# Supplementary Note: Nanobody Side Chains Facing a Bacterial GAF Domain

## Sequences and site

Target, a GAF domain-containing protein from a Vulcanimicrobiota bacterium: MSNAVMRALAQAVDTEAPREERARAAAAIVRDARSYRWVGIYDVGDEEIVAIGHSGATPPMHERFAVEHGLSGEAVRTRATVVASTGSEAIVPILGAESAIVIGTLDVENDRIDAFTGDDLAFLEECAAVLRPLYD

Starting nanobody, the first template: DVQLVESGGGLVQPGGSLRLSCAASESISSSELMAWYRQGPGEQRELVAVIDSNGFKLYADSVKGRFTISRDNAKNMVYLLMSNLRPEDTAVYYCNRFFQEPWGQGTQVTVSS

Co-folded model of the target and the binder:
């Protein structure tokens, strides 16, 4: 199943459309693939993290915030996936191809405590790799 | 919860056209992604086309330029216009929200001379 999802995801990020439309479609693909509640895709800049697009009922709580802030800041500092202590949110860093610099995040929320299995995290990390062309 | 009924399949000759319809039992306006899939004899179900709520569309390489997906949120309908059909397009076609269950019965498309 992940092969078909990853192919759809790759097509969404590679198509000739505005970046925000590609990000919204990519977020929707990730969200619907595992029935997550909410998915957001973000730019990580030198000082700020900025939302590019999302899928889910509500807009991002914060569309722009300091790069060191919260779980996203932890994902940037550690260059690794961070899961909230409740287990209801995962932040997956998107890394530059050779640099291991965090250039974006894939933020995923679910409806319940301890919502992310190891298989979910592996899936999301594969999605994050496929998303990289959105940052080219 | 949402029931999807596919229709419009049939037997056509190579080069022919068909328009598939998908009727949803509930509003699809809140469903961000709607998709068509197909499953040929002895094959796994494959994604054919996806459309988001804004009209953004994606197609499998095998159908690009020949198939067009569309949706009518007011009527709770999703369509697949298939043209220049080939024998390899023979399959049962399914409509659904992106990778959701349950699946409908599908509609058979057979392309044969």
């Amino acid at each position: 199943m992940s092969n078909a999802v990853m192919r759809a995801l790759a097509q969404a990020v590679d198509t000739e459309a505005p970046r925000e439309e590609r990000a919204r479609a990519a977020a929707a693909i990730v969200r619907d693939a595992r029935s997550y509640r909410w998915v957001g895709i973000y730019d990580v800049g030198d000082e700020e993290i900025v939302a590019i697009g999302h899928s889910g009922a509500t807009p991002p709580m914060h569309e722009r915030f300091a790069v060191e802030h919260g779980l996203s800041g932890e994902a940037v500092r550690t260059r690794a996936t961070v899961v909230a202590s409740t287990g209801s949110e995962a932040i997956v860093p998107i890394l530059g191809a050779e640099s291991a610099i965090v250039i974006g995040t894939l933020d995923v929320e679910n409806d319940r405590i301890d919502a992310f299995t190891g298989d979910d995290l592996a899936f999301l990390e594969e999605c994050a790799a496929v998303l990289r062309p959105l940052y080219d | 919860d949402v029931q999807l009924v596919e229709s419009g399949g049939g037997l056509v000759q190579p080069g022919g056209s068909l328009r598939l319809s998908c009727a949803a039992s509930e509003s699809i306006s809140s469903s961000e992604l709607m998709a068509w899939y197909r499953q040929g004899p002895g094959e796994q179900r494959e994604l054919v086309a996806v459309i988001d709520s804004n009209g953004f569309k994606l197609y499998a390489d095998s159908v690009k330029g020949r198939f067009t997906i569309s949706r009518d949120n007011a009527k709770n309908m999703v369509y697949l216009l298939m043209s220049n059909l080939r024998p390899e397009d023979t399959a049962v076609y399914y409509c659904n929200r992106f990778f959701q269950e349950p699946w409908g019965q599908g509609t058979q498309v057979t392309v044969s001379s």

Residues are numbered sequentially along each chain, not by an antibody scheme. The target surface considered here is mostly helical, running from A4 to A33, with loop residues M1, T15, A17 and S35 and the strand residue S55 at its edges. Much of it is small and apolar: A8, A12, A25, A28 and I29. Charged residues, E21, R24, R31 and D32, lie among them. Every structure and every binding outcome below is a computed estimate drawn from predicted interfaces; none has been measured.

Each mutant is compared with the template, meaning the best predicted design at that point. The starting nanobody has no reliably predicted placement on the target, so its contacts cannot be listed.

## CDR2 position 56 and its partners

The first mutant combines F56Y and Y59F, both in CDR2. It is expected to be a weaker binder, and the template stays as it is. The pair adds a hydroxyl at 56 and removes one at 59. Neither the template nor the mutant has a dependable pose, so contacts cannot explain the loss.

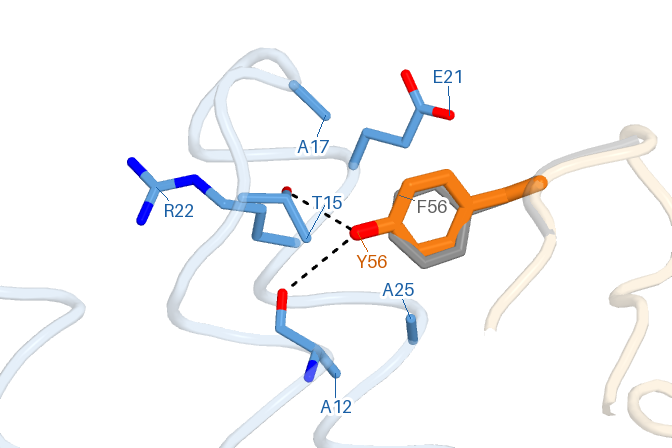
Close-up of F56Y near target residues A12, T15, A17, E21, R22 and A25, with the old side chain gray, the new one orange and the target blue. Dashes in these pictures mark polar contacts in a single prediction; a bond that most other predictions lack is treated as absent in the text.

The next mutant pairs F56I in CDR2 with F99P in CDR3. This is a poorer predicted binder too, and it is set aside. Both swaps remove an aromatic ring, and proline also restricts the backbone. Again there is no reliable interface on either side of the comparison, so the cause stays open.

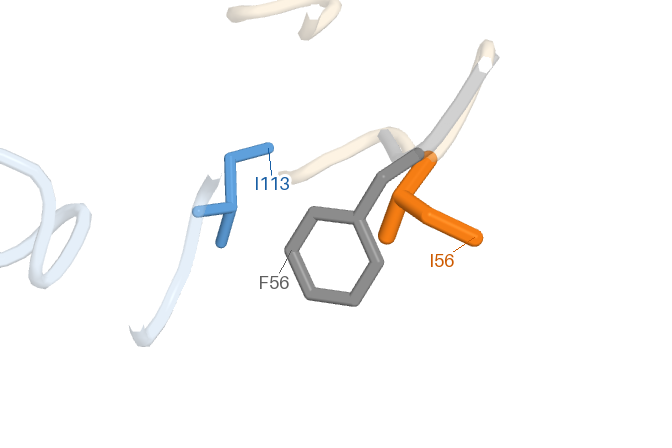
Close-up of F56I beside target residue I113, with the old binder laid onto the new pose.

## CDR1 position 32 and the CDR2 loop

E32A in CDR1 and N54W in CDR2 are made together. The result is a predicted gain, and this mutant becomes the template. It now has a pose that can be read: A32 makes only light contact with the target's A28, D32 and S55, while W54 lies against R24. A broad aromatic ring can cover the long arginine side chain, which probably helps, though the two swaps are not separated.

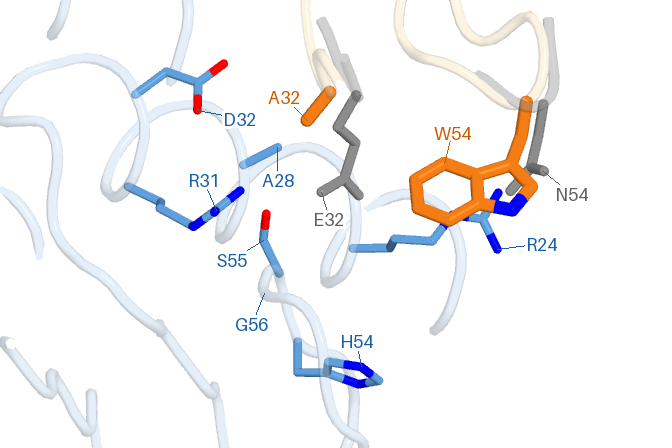
Close-up of E32A and N54W near target residues R24, A28, R31, D32 and S55.

F56Y is now tried alone. The predicted loss is large, and the swap is not kept. In the template, F56 nestles among the target's A12, T15, A17 and A25; with Y56 the confident placement disappears. The swap adds little more than a hydroxyl, so the likely problem is the cost of placing a polar group in a mostly apolar pocket.

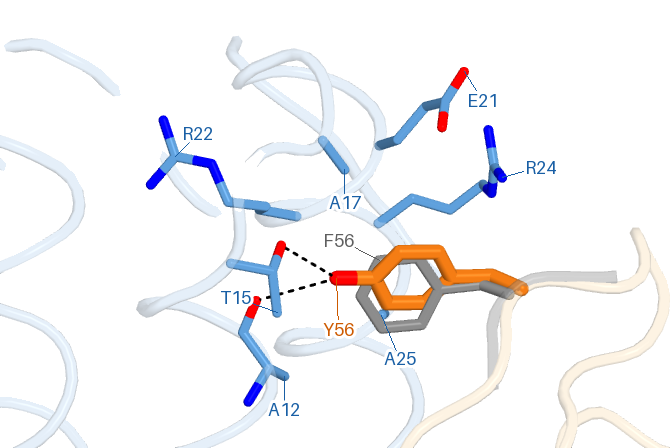
Close-up of F56Y near target residues A12, T15, A17, E21 and A25.

A32E restores the original glutamate in CDR1, and Y59G accompanies it in CDR2. Together they make a better predicted binder, which becomes the template. A32 had only light contacts; E32 sits against A28, forms a salt bridge with the target's R31 and hydrogen-bonds to S55. At 59, the backbone hydrogen bond to Q11 survives the loss of the tyrosine side chain. The new contacts point to the glutamate, whose negative charge suits R31, but the pair was not split.

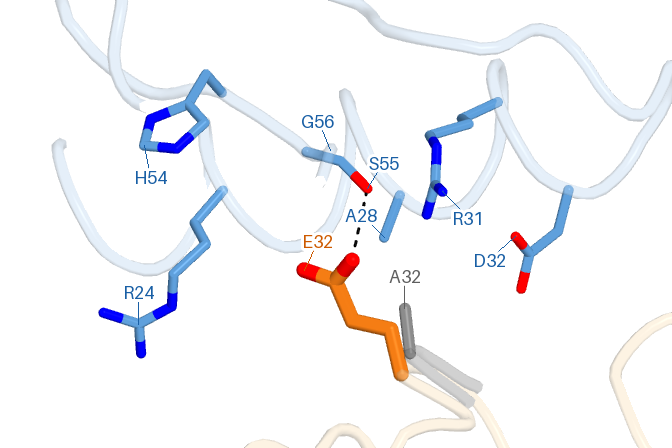
Close-up of A32E near target residues R24, A28, R31, D32 and S55.

## CDR2 position 52

D52R is a single swap in CDR2. It is expected to be a far weaker binder, so the template is unchanged. D52 only grazes the target's R24 and A25, and the mutant has no trustworthy pose at all. A plausible reason is charge: arginine brings a second positive group close to R24.

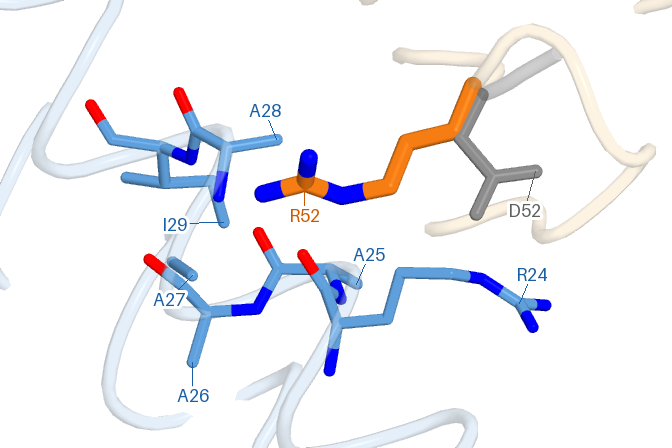
Close-up of D52R, laid onto the earlier design's pose, near target residues R24, A25, A28 and I29.

D52F tests the same position with an aromatic side chain. It is a better predicted binder and becomes the template. The light contact of D52 gives way to packing of F52 against the target's A25, A28 and I29, an apolar surface that suits an apolar ring. Neighbors shift as well. W54 gains a hydrogen bond to E21 and contact with A25, and L58 reaches T15 but leaves Q11, while F56 gives up A12 and R22. Since this swap stands alone, the predicted gain belongs to it, including whatever the neighbors contribute.

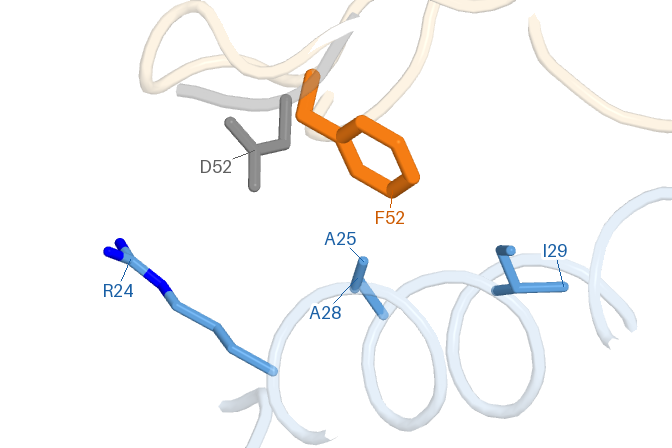
Close-up of D52F near target residues R24, A25, A28 and I29.

## CDR3 tip and CDR2 position 58

F99Y and Q100K change two adjacent residues in CDR3. The mutant is expected to be a weaker binder, and the template holds. F99 packs against the target's M1, A4 and V5; Y99 keeps the first two and loses V5. K100, by contrast, replaces a light contact with hydrogen bonds to the backbone of D32 and to S35. Those added bonds evidently do not rescue the prediction. Tyrosine's extra polarity in an apolar spot may be part of the cost, but the pair leaves this unproven.

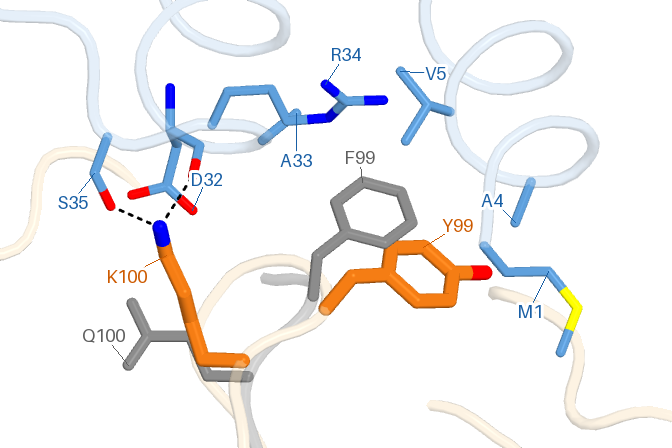
Close-up of F99Y and Q100K near target residues M1, A4, V5, D32 and S35.

L58Y in CDR2 is joined by F99Y in CDR3. This combination is also a poorer predicted binder, and it is not carried forward. At 58, the contacts improve: L58 touches the target's A12 and T15, whereas Y58 keeps both, adds Q11 and hydrogen-bonds to the backbone of A8. At 99, they shrink from M1, A4 and V5 to A4 alone. The thinner contact at 99 is the likelier culprit, though only an inference.

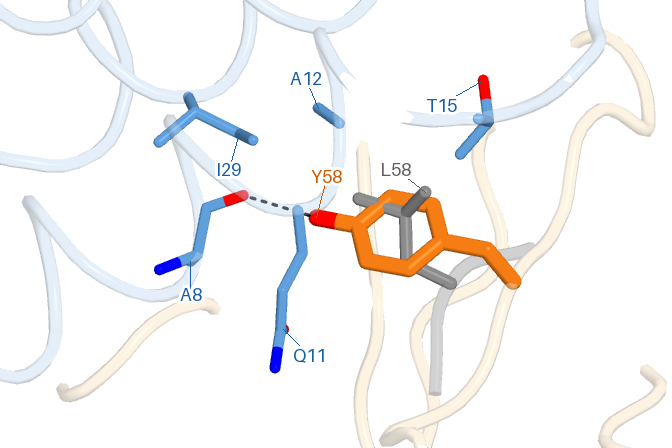
Close-up of L58Y near target residues A8, Q11, A12, T15 and I29.

F52Y and L58I are both in CDR2. A large predicted loss follows, and the template stays put. Y52 gains a hydrogen bond to the backbone of A25 and still packs on A25 and A28, but loses I29. I58 exchanges A12 and T15 for A8 and Q11. The binder's E32 also ends up near the target's D32, and two negative charges in proximity are unfavorable. That clash may contribute; how much each swap matters is unresolved.

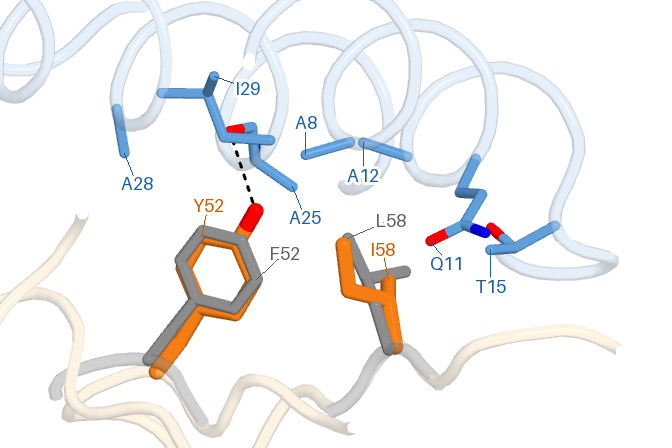
Close-up of F52Y and L58I near target residues A8, Q11, A12, T15, A25, A28 and I29.

L33Y in CDR1 comes with F99M in CDR3. The mutant is expected to be a much weaker binder and is dropped. L33 packs on the target's A28, I29 and D32, but Y33 retains only D32. M99 likewise retains only A4, without M1 or V5. Both positions lose apolar contact, which fits the outcome without showing which loss weighs more.

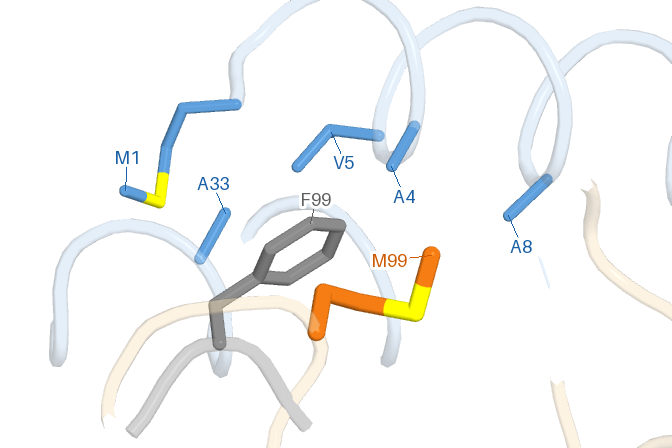
Close-up of F99M near target residues M1, A4, V5, A8 and A33.

## CDR2 and CDR3 side by side

L58Y returns, this time with F98M in CDR3. The combination is a better predicted binder and becomes the template. Y58 again covers Q11, A12 and T15 and hydrogen-bonds to the backbone of A8. F98 touches the target's A8, I29 and D32; M98 keeps these, adds V5 and A33, and its backbone hydrogen-bonds to D32. L33 loses A28 and F99 loses V5 in exchange. Methionine's flexible, apolar side chain may fit this small-residue surface well, but credit is shared with Y58.

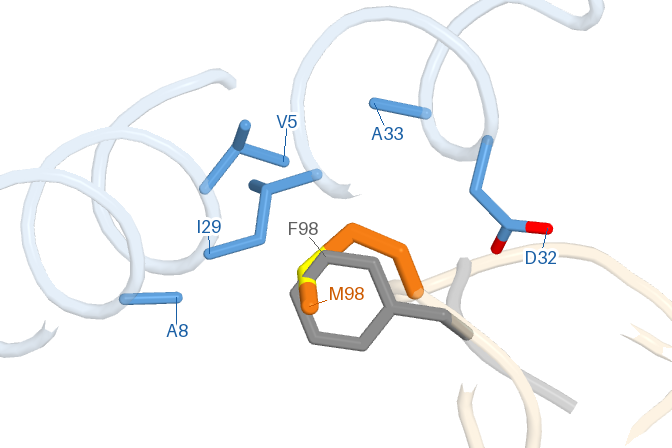
Close-up of F98M near target residues V5, A8, I29, D32 and A33.

## CDR1 position 33 with CDR2 positions 54 and 56

L33M in CDR1 is paired with F56Y in CDR2. The predicted loss is large, and neither swap is kept. M33 trades I29 for A28 while holding D32. Y56 gains a hydrogen bond to T15 and stays on A17 and A25, but no longer packs on T15 or E21. Nearby, Y58 loses T15 and M98 loses V5 and A8, although F99 regains V5. The hydroxyl at 56 is a reasonable suspect, since F56Y alone also fared badly, but L33M may share the blame.

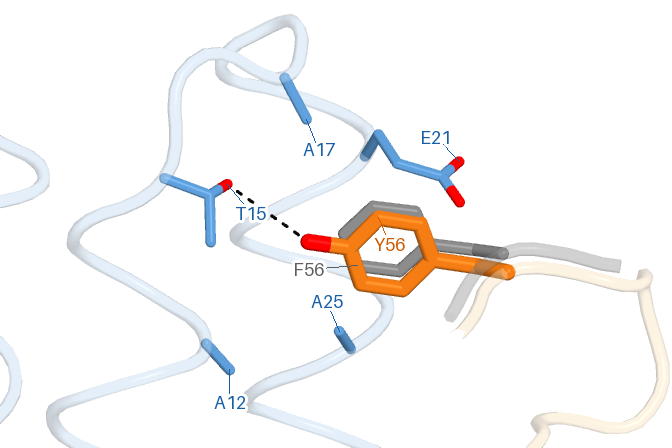
Close-up of F56Y near target residues A12, T15, A17, E21 and A25.

F99Y and Q100K are made again, now on the newer template. The mutant is expected to be a far weaker binder, and it is rejected. Its local contacts do not explain this: Y99 adds M1 to A4, and K100 keeps the hydrogen bond to the backbone of D32 while also packing on that residue. The one listed loss is W54's contact with A28, which seems small beside the outcome.

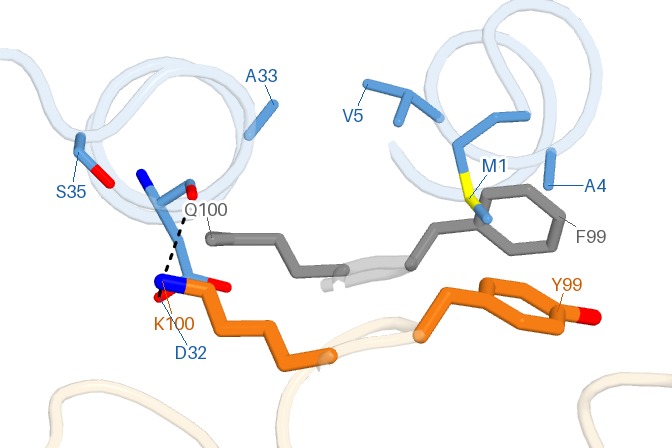
Close-up of F99Y and Q100K near target residues M1, A4, V5, D32 and S35.

L33F in CDR1 and W54F in CDR2 exchange one apolar side chain for another. Even so, this is a much poorer predicted binder, and the template stands. F33 keeps I29 and D32 and adds A28. F54 still packs on R24 and A25 but loses A28 and the hydrogen bond to E21, which a phenylalanine side chain cannot form. F99 gains V5, A8 and I29, while L47 loses A8 and M98 loses V5 and its backbone bond to D32. The missing tryptophan bond is a likely factor, not an isolated one.

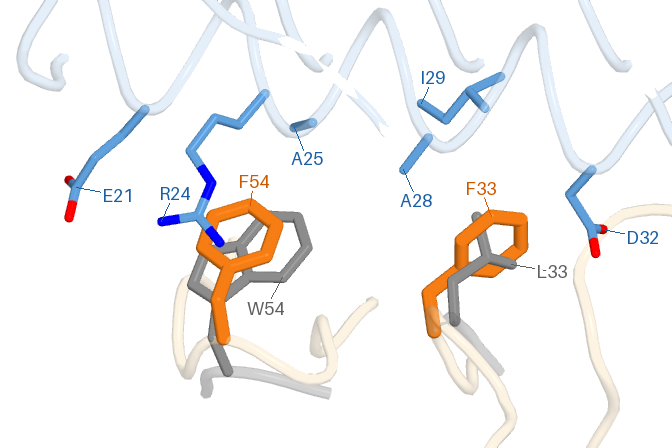
Close-up of W54F and L33F near target residues E21, R24, A25, A28, I29 and D32.

W54S in CDR2 is combined with M98F, which restores the earlier phenylalanine in CDR3. The mutant is expected to be a far weaker binder, so the template is retained. In it, W54 bonds to E21 and covers R24, A25 and A28, while M98 spans V5, A8, I29, D32 and A33. No dependable placement is left for either replacement. Serine is too small to cover what tryptophan covers, which probably matters; F98 was tolerated in earlier templates.

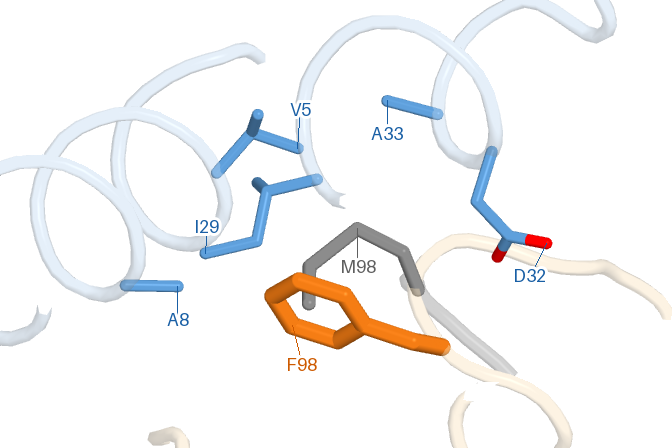
Close-up of M98F, laid onto the earlier design's pose, near target residues V5, A8, I29, D32 and A33.

## The resulting interface

The best predicted design is the template formed by L58Y and F98M. Relative to the starting nanobody it carries D52F, N54W, L58Y, Y59G and F98M, with E32 back in its original form. It is expected to be a far stronger binder than the start, and its interface is predicted with confidence.

Final nanobody: DVQLVESGGGLVQPGGSLRLSCAASESISSSELMAWYRQGPGEQRELVAVIFSWGFKYGADSVKGRFTISRDNAKNMVYLLMSNLRPEDTAVYYCNRMFQEPWGQGTQVTVSS

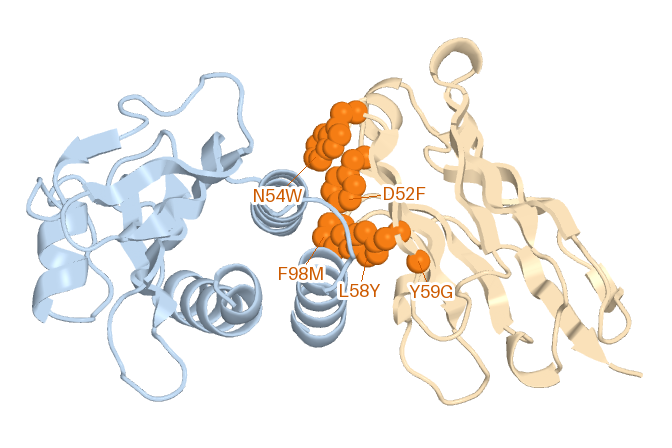
The whole final complex, with the target pale blue, the binder pale orange and the side chains that differ from the start shown as orange spheres.

## What this target wants from a binder

The predictions favor an apolar, largely aromatic CDR2 laid over the target's small helical residues, with polar groups only where they find partners. Position 52 offers the clearest lesson: phenylalanine helps by itself and arginine hurts by itself. Position 56 favors phenylalanine; tyrosine alone is strongly disfavored, and isoleucine did poorly in a pair. At 54, tryptophan can cover R24 and bond to E21, and mutants with phenylalanine or serine there do much worse, though always alongside another swap. Tyrosine at 58 makes rich contacts, but appears in one better and one poorer pair.

In CDR1, glutamate at 32 suits R31 and S55, provided it stays clear of the target's D32. Leucine at 33 is best left alone on present evidence, since tyrosine, methionine and phenylalanine all appear in much weaker predicted mutants. In CDR3, methionine at 98 looks favorable next to Y58, and phenylalanine at 99 outlasts proline, tyrosine and methionine, none tested singly. Lysine at 100 never helps, but it is only seen with F99Y. Glycine at 59 is compatible with the best design, its own effect unknown.

The things to avoid are positive charge near R24, unneeded hydroxyls in the pocket around 56, and trust in hydrogen bonds alone: several mutants gain one and are still predicted to bind less well.